Mutating a nanobody against a NIPSNAP domain-containing protein

Target, a NIPSNAP domain-containing protein from the TACK group: MLYIFNFNLKEYKVMEYQKFIKENEKTMVEHAPKGWKYMGTYFYVLGFGPYTAAQFWEISDYADFDTFRNHEDPTWLKLMERSMEFGTPEPTPAWLLREAGDTKITEPKKKP

Starting nanobody, numbered sequentially rather than by an antibody scheme: EVQLVESGGGLVQAGGSLRLSCVASGISVSKYQFAWYRQPPGNERDWVATIFYEYMDYADSVKGRFTVSRDNAKNTLYLQMNSLEPEDTATYYCWDGLEEIWGQGTLVTVSS

This is the structural model for those sequences.
Amino acid sequence: MLYIFNFNLKEYKVMEYQKFIKENEKTMVEHAPKGWKYMGTYFYVLGFGPYTAAQFWEISDYADFDTFRNHEDPTWLKLMERSMEFGTPEPTPAWLLREAGDTKITEPKKKP
Amino acid sequence: EVQLVESGGGLVQAGGSLRLSCVASGISVSKYQFAWYRQPPGNERDWVATIFYEYMDYADSVKGRFTVSRDNAKNTLYLQMNSLEPEDTATYYCWDGLEEIWGQGTLVTVSS
Repeated sequence: MLYIFNFNLKEYKVMEYQKFIKENEKTMVEHAPKGWKYMGTYFYVLGFGPYTAAQFWEISDYADFDTFRNHEDPTWLKLMERSMEFGTPEPTPAWLLREAGDTKITEPKKKP
Repeated sequence: EVQLVESGGGLVQAGGSLRLSCVASGISVSKYQFAWYRQPPGNERDWVATIFYEYMDYADSVKGRFTVSRDNAKNTLYLQMNSLEPEDTATYYCWDGLEEIWGQGTLVTVSS
């Protein structure tokens, strides 16, 4: 399943947030809850959607939410708290997506 | 199962105070984003306050009058509402940002 944190950044903080992610992304991945696979941070292109940015994570099932909530790593918690200072304070919705199985384009089999 | 249960609503005179409680079960209130929302009669839900670890912020309409807090030992979020005005009349909801779980709400009526 793909879990998407949508968020809005303060107008003057976009470049500072990009720098924050560049400097801390490796540490964030190293300290992330088990079962949460970081897929990247993206900015919405102006005029496409109501948010500034999204952060994409892959998880396996609903038990991964319990792992997230019980994650007590102090480096992780500090990074999550610091990230809030770049954003607007009103929450934005998260999205949870599952693959539509057997619908992805796959490479054709090679012919002998 | 994750549940959020609000209480503490009621009828109060303008200028009065109330404290709302949101008791969580199946999740810890200390580890991720929670918020208070309110829905005035016949209107959409409006954001009131956010709490995320040690980060707290408020809608402009309630800043200086409302305070969000938590008691981790009781796994409970609070909304302290002071200097209440008739326009604060609404059903108040607490909300979990990780799985987007809503409580059932508690009605606050502020009489003039």

The structures were modeled, not measured, so every effect on binding is a prediction.

Round 1. The predicted binding call for Leu98→Trp was a loss relative to the starting design, which remained the reference. In the binder's CDR3, Leu98 had rested against target Tyr3, Phe65, Phe68 and Arg69, with a backbone hydrogen bond to Tyr3. Tryptophan also reached target Trp36 but gave up that bond, and binder Asp96 lost its salt bridge to Arg69. The large ring probably fitted this aromatic pocket only by shifting the loop.

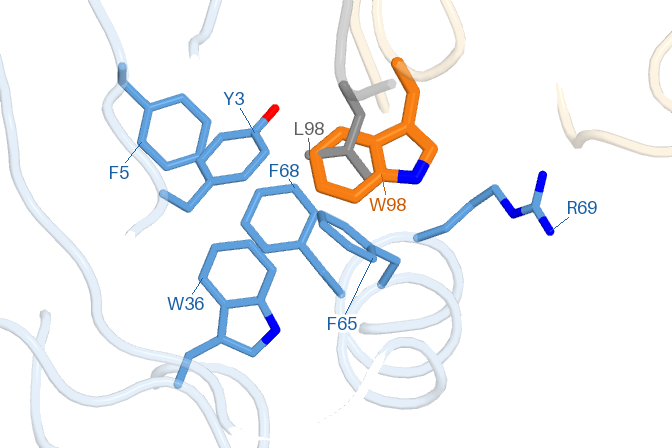
Leu98→Trp among target Tyr3, Trp36, Phe65, Phe68 and Arg69, with the old side chain gray, the new one orange and target residues blue. In every panel, a dashed line is a polar contact in that particular model; only those that persist from model to model count as bonds in the text.

Round 2. The Ala35→Ile, Trp95→Ile, Asp96→Thr variant showed greatly reduced predicted binding and was discarded. In the reference, Ala35 of CDR1 grazed target Pro91, Trp95 of CDR3 lay against that proline, and Asp96 paired with target Arg69. Losing both a ring and a charge may have been costly, but the variant could not be placed reliably, so the cause remained open.

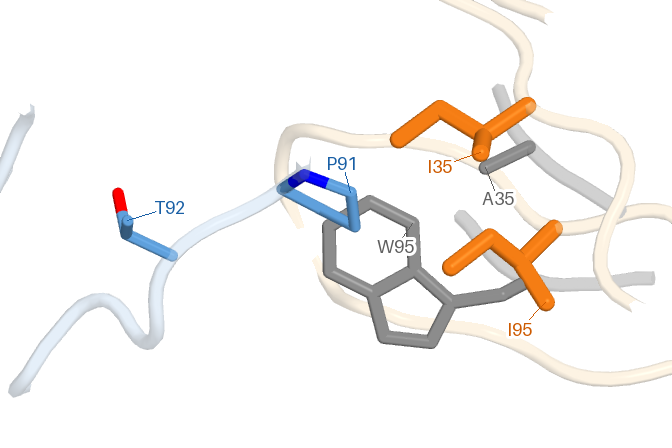
Trp95→Ile and Ala35→Ile near target Pro91 and Thr92.

Round 3. Binding after Glu54→Asp, Trp95→Leu and Asp96→Ser was predicted to be reduced, and the reference stood. Asp54 in CDR2 kept the backbone hydrogen bond to target Glu81 but put its own negative charge close to that acid. Leu95 still met target Pro91, whereas Ser96 lost the salt bridge to Arg69 and found no lasting partner. Either electrostatic change could have contributed.

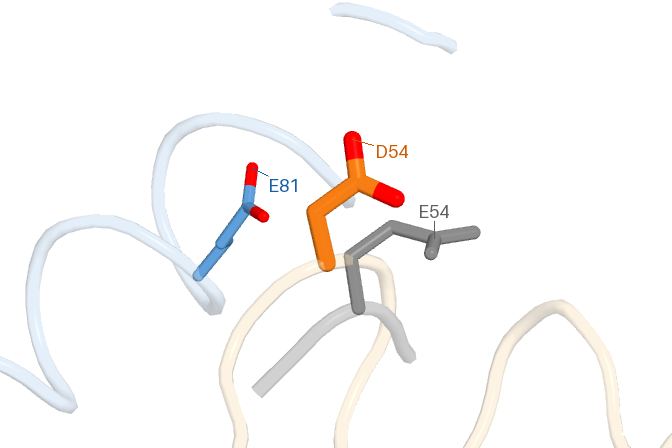
Glu54→Asp beside target Glu81.

Round 4. Under Phe52→Met, Leu98→Trp and Glu99→Asp, the modeled affinity moved downward, and none was kept. Met52 in CDR2 held target Met80 and Met84 but let go of Glu81. Asp99 in CDR3 stayed paired with target Arg69 while leaving Phe65. Trp98 spread to target Phe5 and Trp36, again at the expense of the backbone bond to Tyr3. Round 1 made the tryptophan a likely contributor.

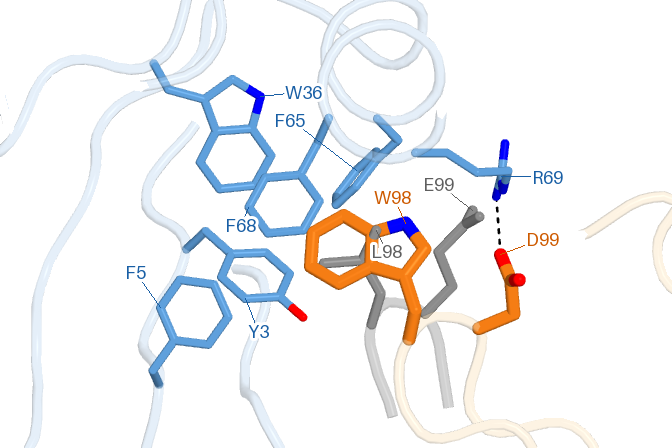
Leu98→Trp and Glu99→Asp with target Tyr3, Phe5, Trp36, Phe65, Phe68 and Arg69.

Round 5. The Tyr55→Val, Gly97→Trp, Leu98→Phe variant had much poorer predicted binding and was set aside. Tyr55 in CDR2 had covered target Met84, while Gly97 had skimmed target Tyr3 and Ala94 next to the pocket holding Leu98. Adjacent aromatic rings might have crowded CDR3, although no dependable model of the complex emerged to show it.

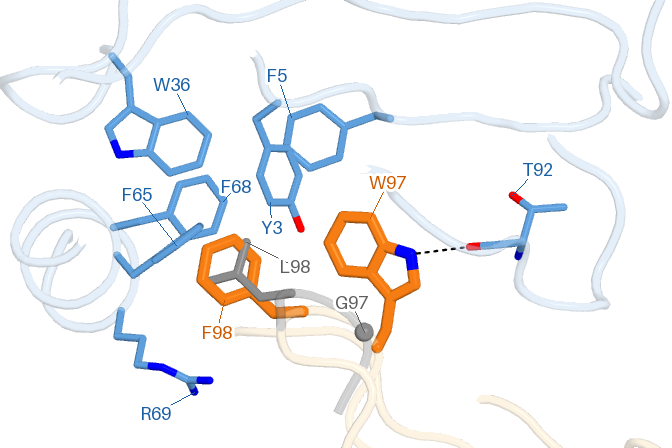
Gly97→Trp and Leu98→Phe near target Tyr3, Phe65, Phe68, Arg69 and Thr92.

Round 6. With Glu99→Asp in place, the binder roughly matched the reference in predicted binding and did not replace it. The shorter acid left target Phe65 but preserved its salt bridge to Arg69. Binder Asp96 lost its own bridge to that arginine, while binder Tyr32 gained contact with it and a hydrogen bond to the backbone of target Phe68. These changes may have offset one another, and the Asp96 bridge was evidently not indispensable.

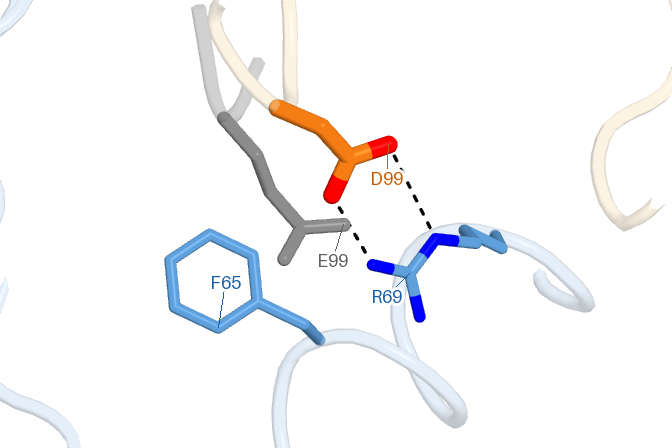
Glu99→Asp beside target Phe65 and Arg69.

Round 7. For Gln33→Asn, Tyr55→Phe and Leu98→Met, the computed binding call was a large loss, leaving the reference unchanged. The original side chains had met target Pro91 (Gln33, in CDR1), Met84 (Tyr55) and the aromatic pocket (Leu98). Each substitution was chemically conservative, yet together they left the binder without a trustworthy position on the target, and no contacts were available to explain why.

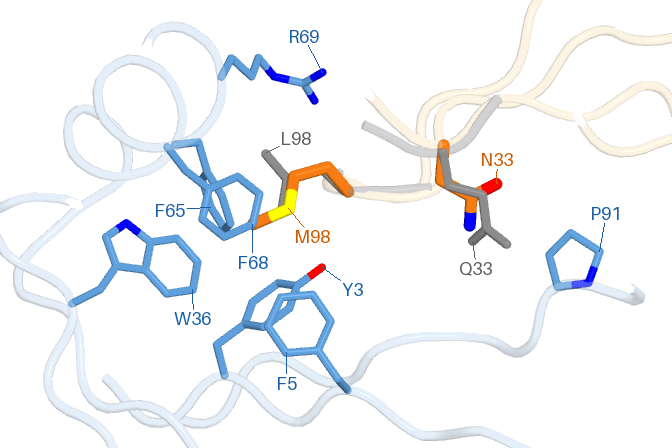
Leu98→Met and Gln33→Asn with target Tyr3, Phe65, Phe68, Arg69 and Pro91.

Round 8. The Tyr53→Trp, Asp57→Tyr, Leu98→Phe variant showed sharply reduced binding in the prediction and was dropped. In CDR2, Trp53 traded target Glu81 for Met80, binder Phe52 lost Met80, and binder Glu54 lost its backbone bond to Glu81. Tyr57 stayed on target Pro89. Phe98 kept the bond to target Tyr3 but packed only against Phe68. The added bulk appeared to unsettle both loops.

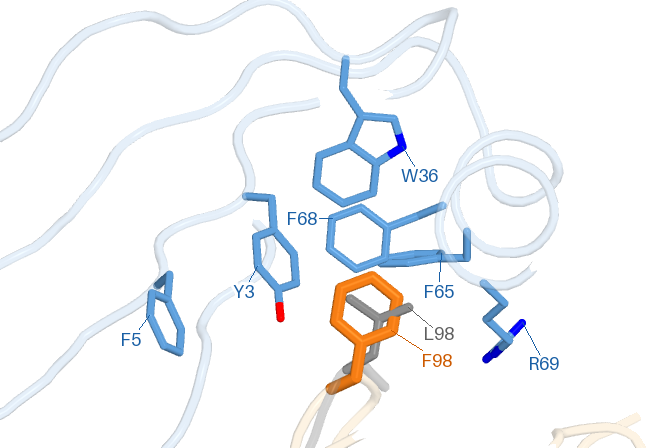
Leu98→Phe among target Tyr3, Phe5, Trp36, Phe65, Phe68 and Arg69.

Round 9. Predicted binding after Tyr32→Phe, Gln33→Leu and Phe52→Leu was improved, and this variant became the reference. Phe32 in CDR1 retained target Phe5 and Phe68 and added Met80. Leu33 only brushed target Met84 and Pro91, where glutamine had sat against the proline. Leu52 kept both target methionines and released Glu81, while binder Lys31 and Tyr53 picked up target Leu77. Shedding polar groups plausibly suited this oily surface, though no single mutation could be credited.

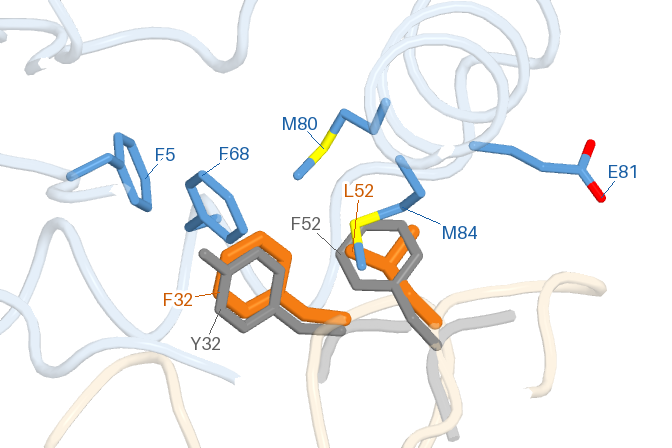
Phe52→Leu and Tyr32→Phe with target Phe5, Phe68, Met80, Glu81 and Met84.

Round 10. Under Leu33→Asn, Phe34→Tyr and Thr50→Asp, the expected affinity fell steeply, so the round 9 design stayed. Leu33 had lightly touched target Met84 and Pro91, and its CDR1 neighbor Phe34 had grazed target Arg69. Thr50 in CDR2 had hydrogen-bonded to the backbone of target Pro89. Aspartate cannot normally donate such a bond and might have been repelled by target Glu90, but without a reliable bound structure this was conjecture.

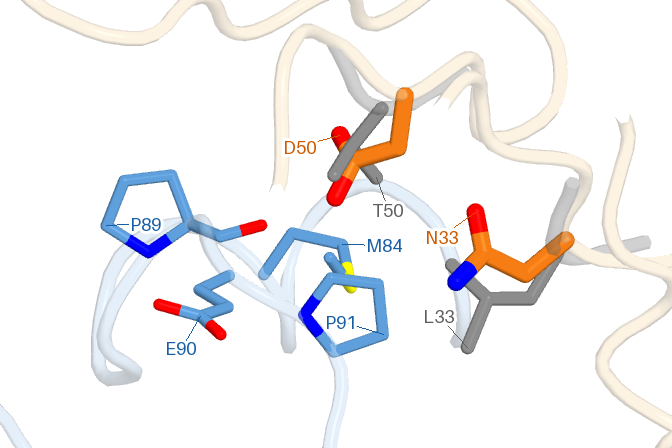
Thr50→Asp and Leu33→Asn near target Met84, Pro89, Glu90 and Pro91, with the variant laid onto the earlier design's pose.

Round 11. The Lys31→Pro variant had better predicted binding and was adopted as the reference. In CDR1, Lys31 had lain against target Glu72 and Leu77 and formed a salt bridge with Glu72. Proline kept only Leu77, so the contacts alone did not account for the gain. Its ring may have stiffened the loop in a useful shape, and an exposed salt bridge often contributes little because water competes for both charges.

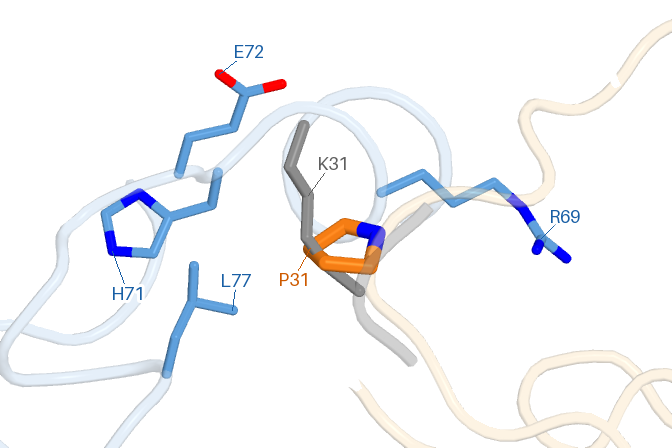
Lys31→Pro near target Arg69, His71, Glu72 and Leu77.

Round 12. With Ile27→Val, Trp95→Tyr and Asp96→Asn in place, the binder was predicted to fall far short of the reference, which was retained. Val27 in CDR1 still met target Arg69, and Tyr95 still met target Pro91. Uncharged Asn96, however, lost the salt bridge to Arg69 and made no stable contact. This was the clearest change, though the smaller side chains at 27 and 95 may also have mattered.

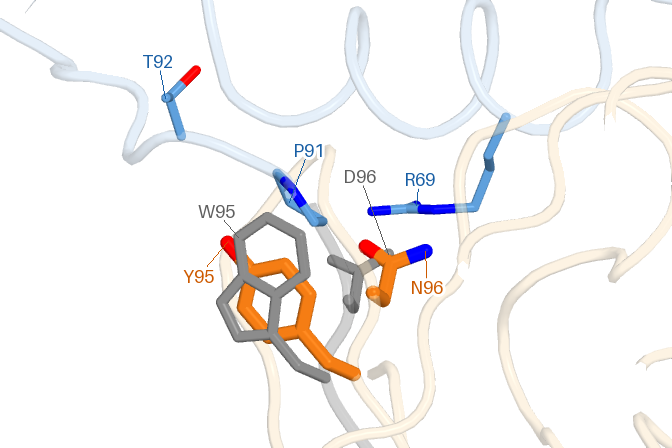
Trp95→Tyr and Asp96→Asn with target Arg69, Pro91 and Thr92.

Round 13. The modeled binding call for Glu99→Gln was essentially no change, and Glu99 was kept. Glutamine stayed against target Phe65 and replaced the salt bridge to Arg69 with a hydrogen bond. Together with round 6, this suggested that a polar link to the arginine was enough at binder position 99, with neither the charge nor the length critical.

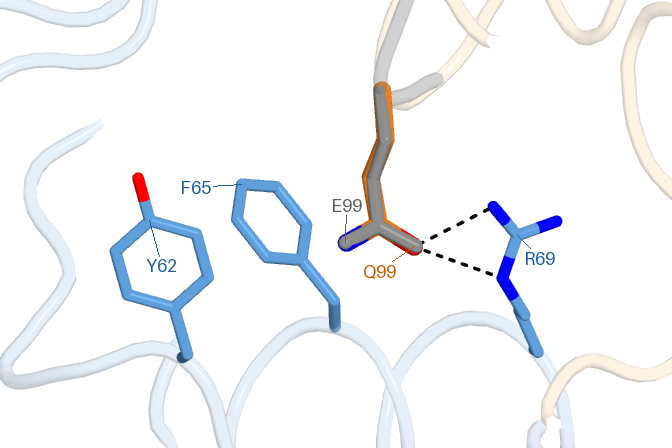
Glu99→Gln beside target Tyr62, Phe65 and Arg69.

Round 14. The Thr50→Arg, Tyr55→Leu, Asp96→Tyr variant showed much weaker predicted binding and was not carried forward. Arg50 maintained the bond to the backbone of target Pro89 and added packing on Pro89 and Pro91. Leu55 kept a backbone bond to target Glu81 but moved from Met84 to Glu81 and Glu85, poor partners for a hydrocarbon. Tyr96 scarcely reached target Arg69, which binder Leu98 also lost. The new contacts apparently did not repay these losses.

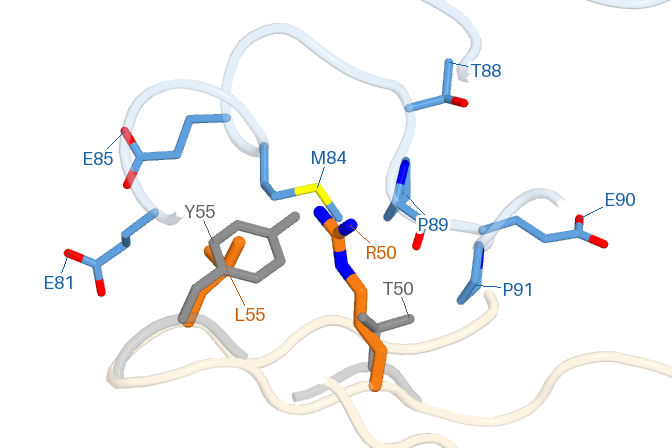
Thr50→Arg and Tyr55→Leu with target Glu81, Met84, Glu85, Pro89 and Pro91.

Round 15. Binding after Tyr53→Ser was computed to be about unchanged, so the reference held. Tyrosine had lain across target Leu77 and Glu81. Serine gave up Leu77 but hydrogen-bonded to Glu81. Binder Leu52 and Tyr55 settled against Glu81, although Tyr55 lost its backbone bond there, and the charge of binder Glu54 no longer sat close to that acid. A small hydroxyl side chain seemed a fair exchange for the ring.

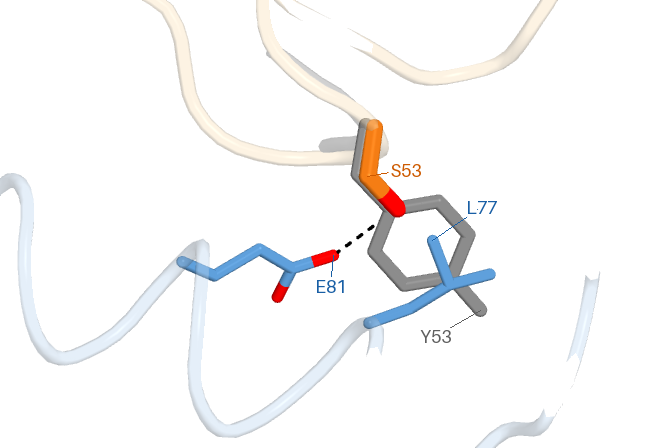
Tyr53→Ser beside target Leu77 and Glu81.

Round 16. Under Ala35→Phe, Glu54→His and Trp95→Met, the predicted affinity declined, and the variant was rejected. His54 removed the like-charge pairing with target Glu81 and made a backbone hydrogen bond to it. Phe35 and binder Tyr37 came against target Pro91, while Met95 lost steady contact with the target. Proline packs well on aromatic faces, but these rings may have substituted poorly for the tryptophan.

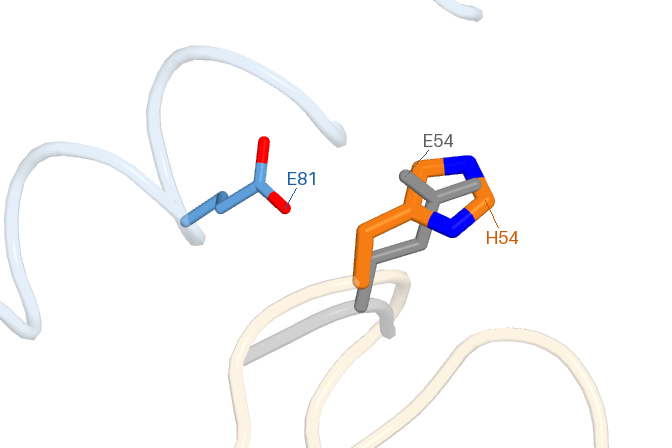
Glu54→His beside target Glu81.

Round 17. The Ser28→Leu, Ser30→Ala, Leu33→Phe variant, altered only in CDR1, had poorer predicted binding and was abandoned. The serines had only skirted the target, Ser28 at Arg69 and Asn70 and Ser30 at Arg69 and Glu72, and their replacements remained marginal. Phe33 packed more fully on target Pro91, but binder Leu98 lost its packing against target Tyr3. The larger ring may have nudged CDR3, though its effect was not isolated.

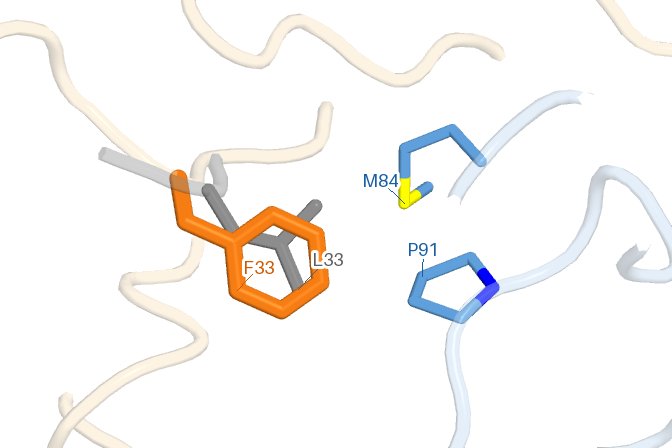
Leu33→Phe near target Met84 and Pro91.

Round 18. With Ser28→Thr, Tyr53→Ser and Glu100→Asn in place, the binder was predicted to outperform the reference and replaced it. Thr28, like the serine, only grazed target Arg69 and Asn70. Ser53 hydrogen-bonded to target Glu81 and this time also kept Leu77, while binder Glu54 again escaped the nearby like charge. Asn100 in CDR3 lost the bond to the backbone of target Ala94 and only brushed Pro93. Since Tyr53→Ser alone had been neutral, the gain presumably involved the other mutations or the combination, in a way the contacts did not make clear.

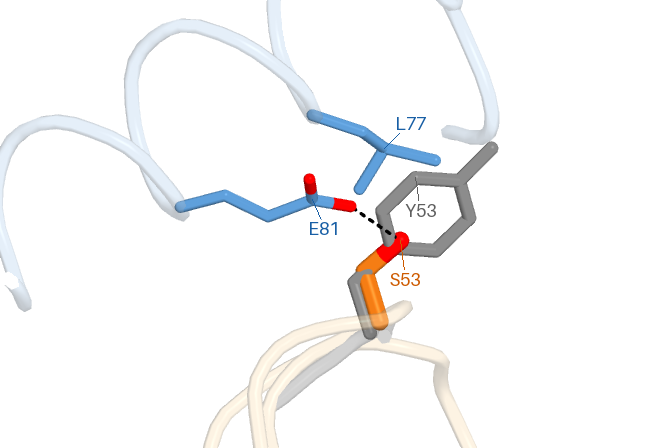
Tyr53→Ser with target Leu77 and Glu81.

The round 18 design was the best overall, with a confidently modeled interface and far better predicted binding than the start. It carried Ser28→Thr, Lys31→Pro, Tyr32→Phe, Gln33→Leu, Phe52→Leu, Tyr53→Ser and Glu100→Asn.

Final sequence: EVQLVESGGGLVQAGGSLRLSCVASGITVSPFLFAWYRQPPGNERDWVATILSEYMDYADSVKGRFTVSRDNAKNTLYLQMNSLEPEDTATYYCWDGLENIWGQGTLVTVSS

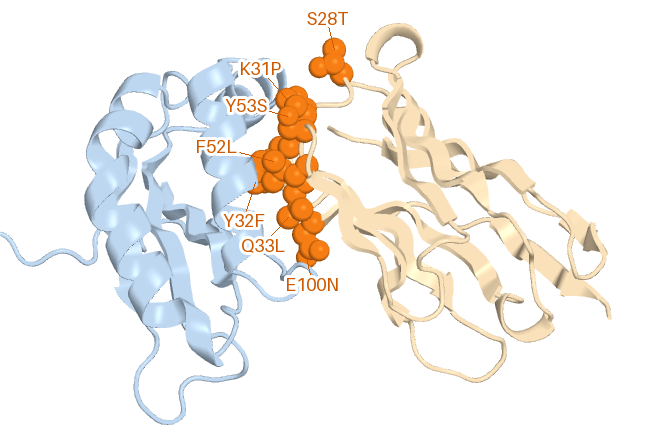
The whole final complex, with the target pale blue, the binder pale orange and side chains that differ from the start as orange spheres.

The predictions favored a binder that covered the target's nonpolar patches with moderately sized side chains. Leucine at binder position 98 suited target Phe65, Phe68 and Arg69 while its backbone bonded to Tyr3. The preferred designs placed Phe32 against target Phe5 and Phe68, Pro31 against Leu77, Leu52 against Met80 and Met84, and Tyr55 against Met84. The target loop from Pro89 to Pro91 was covered by binder Trp95, Leu33 and the framework residue Trp47.

Polar partners were favored at target Arg69 and Glu81. The arginine paired with binder Asp96 and with position 99, where glutamate, aspartate and glutamine served about equally. Glu81 accepted hydrogen bonds from binder Ser53 and the backbone of residue 54.

The clearest thing to avoid was tryptophan at binder position 98. Every variant that replaced Gly97 or Leu98, Trp95, Asp96, Thr50 or Tyr55, or put asparagine at 33, also had weaker predicted binding, although apart from Leu98→Trp these mutations were tried only in combination. Extra bulk and extra contacts did not reliably help, and the predictions favored refining CDR1 and CDR2 while leaving binder residues 95 to 98 intact.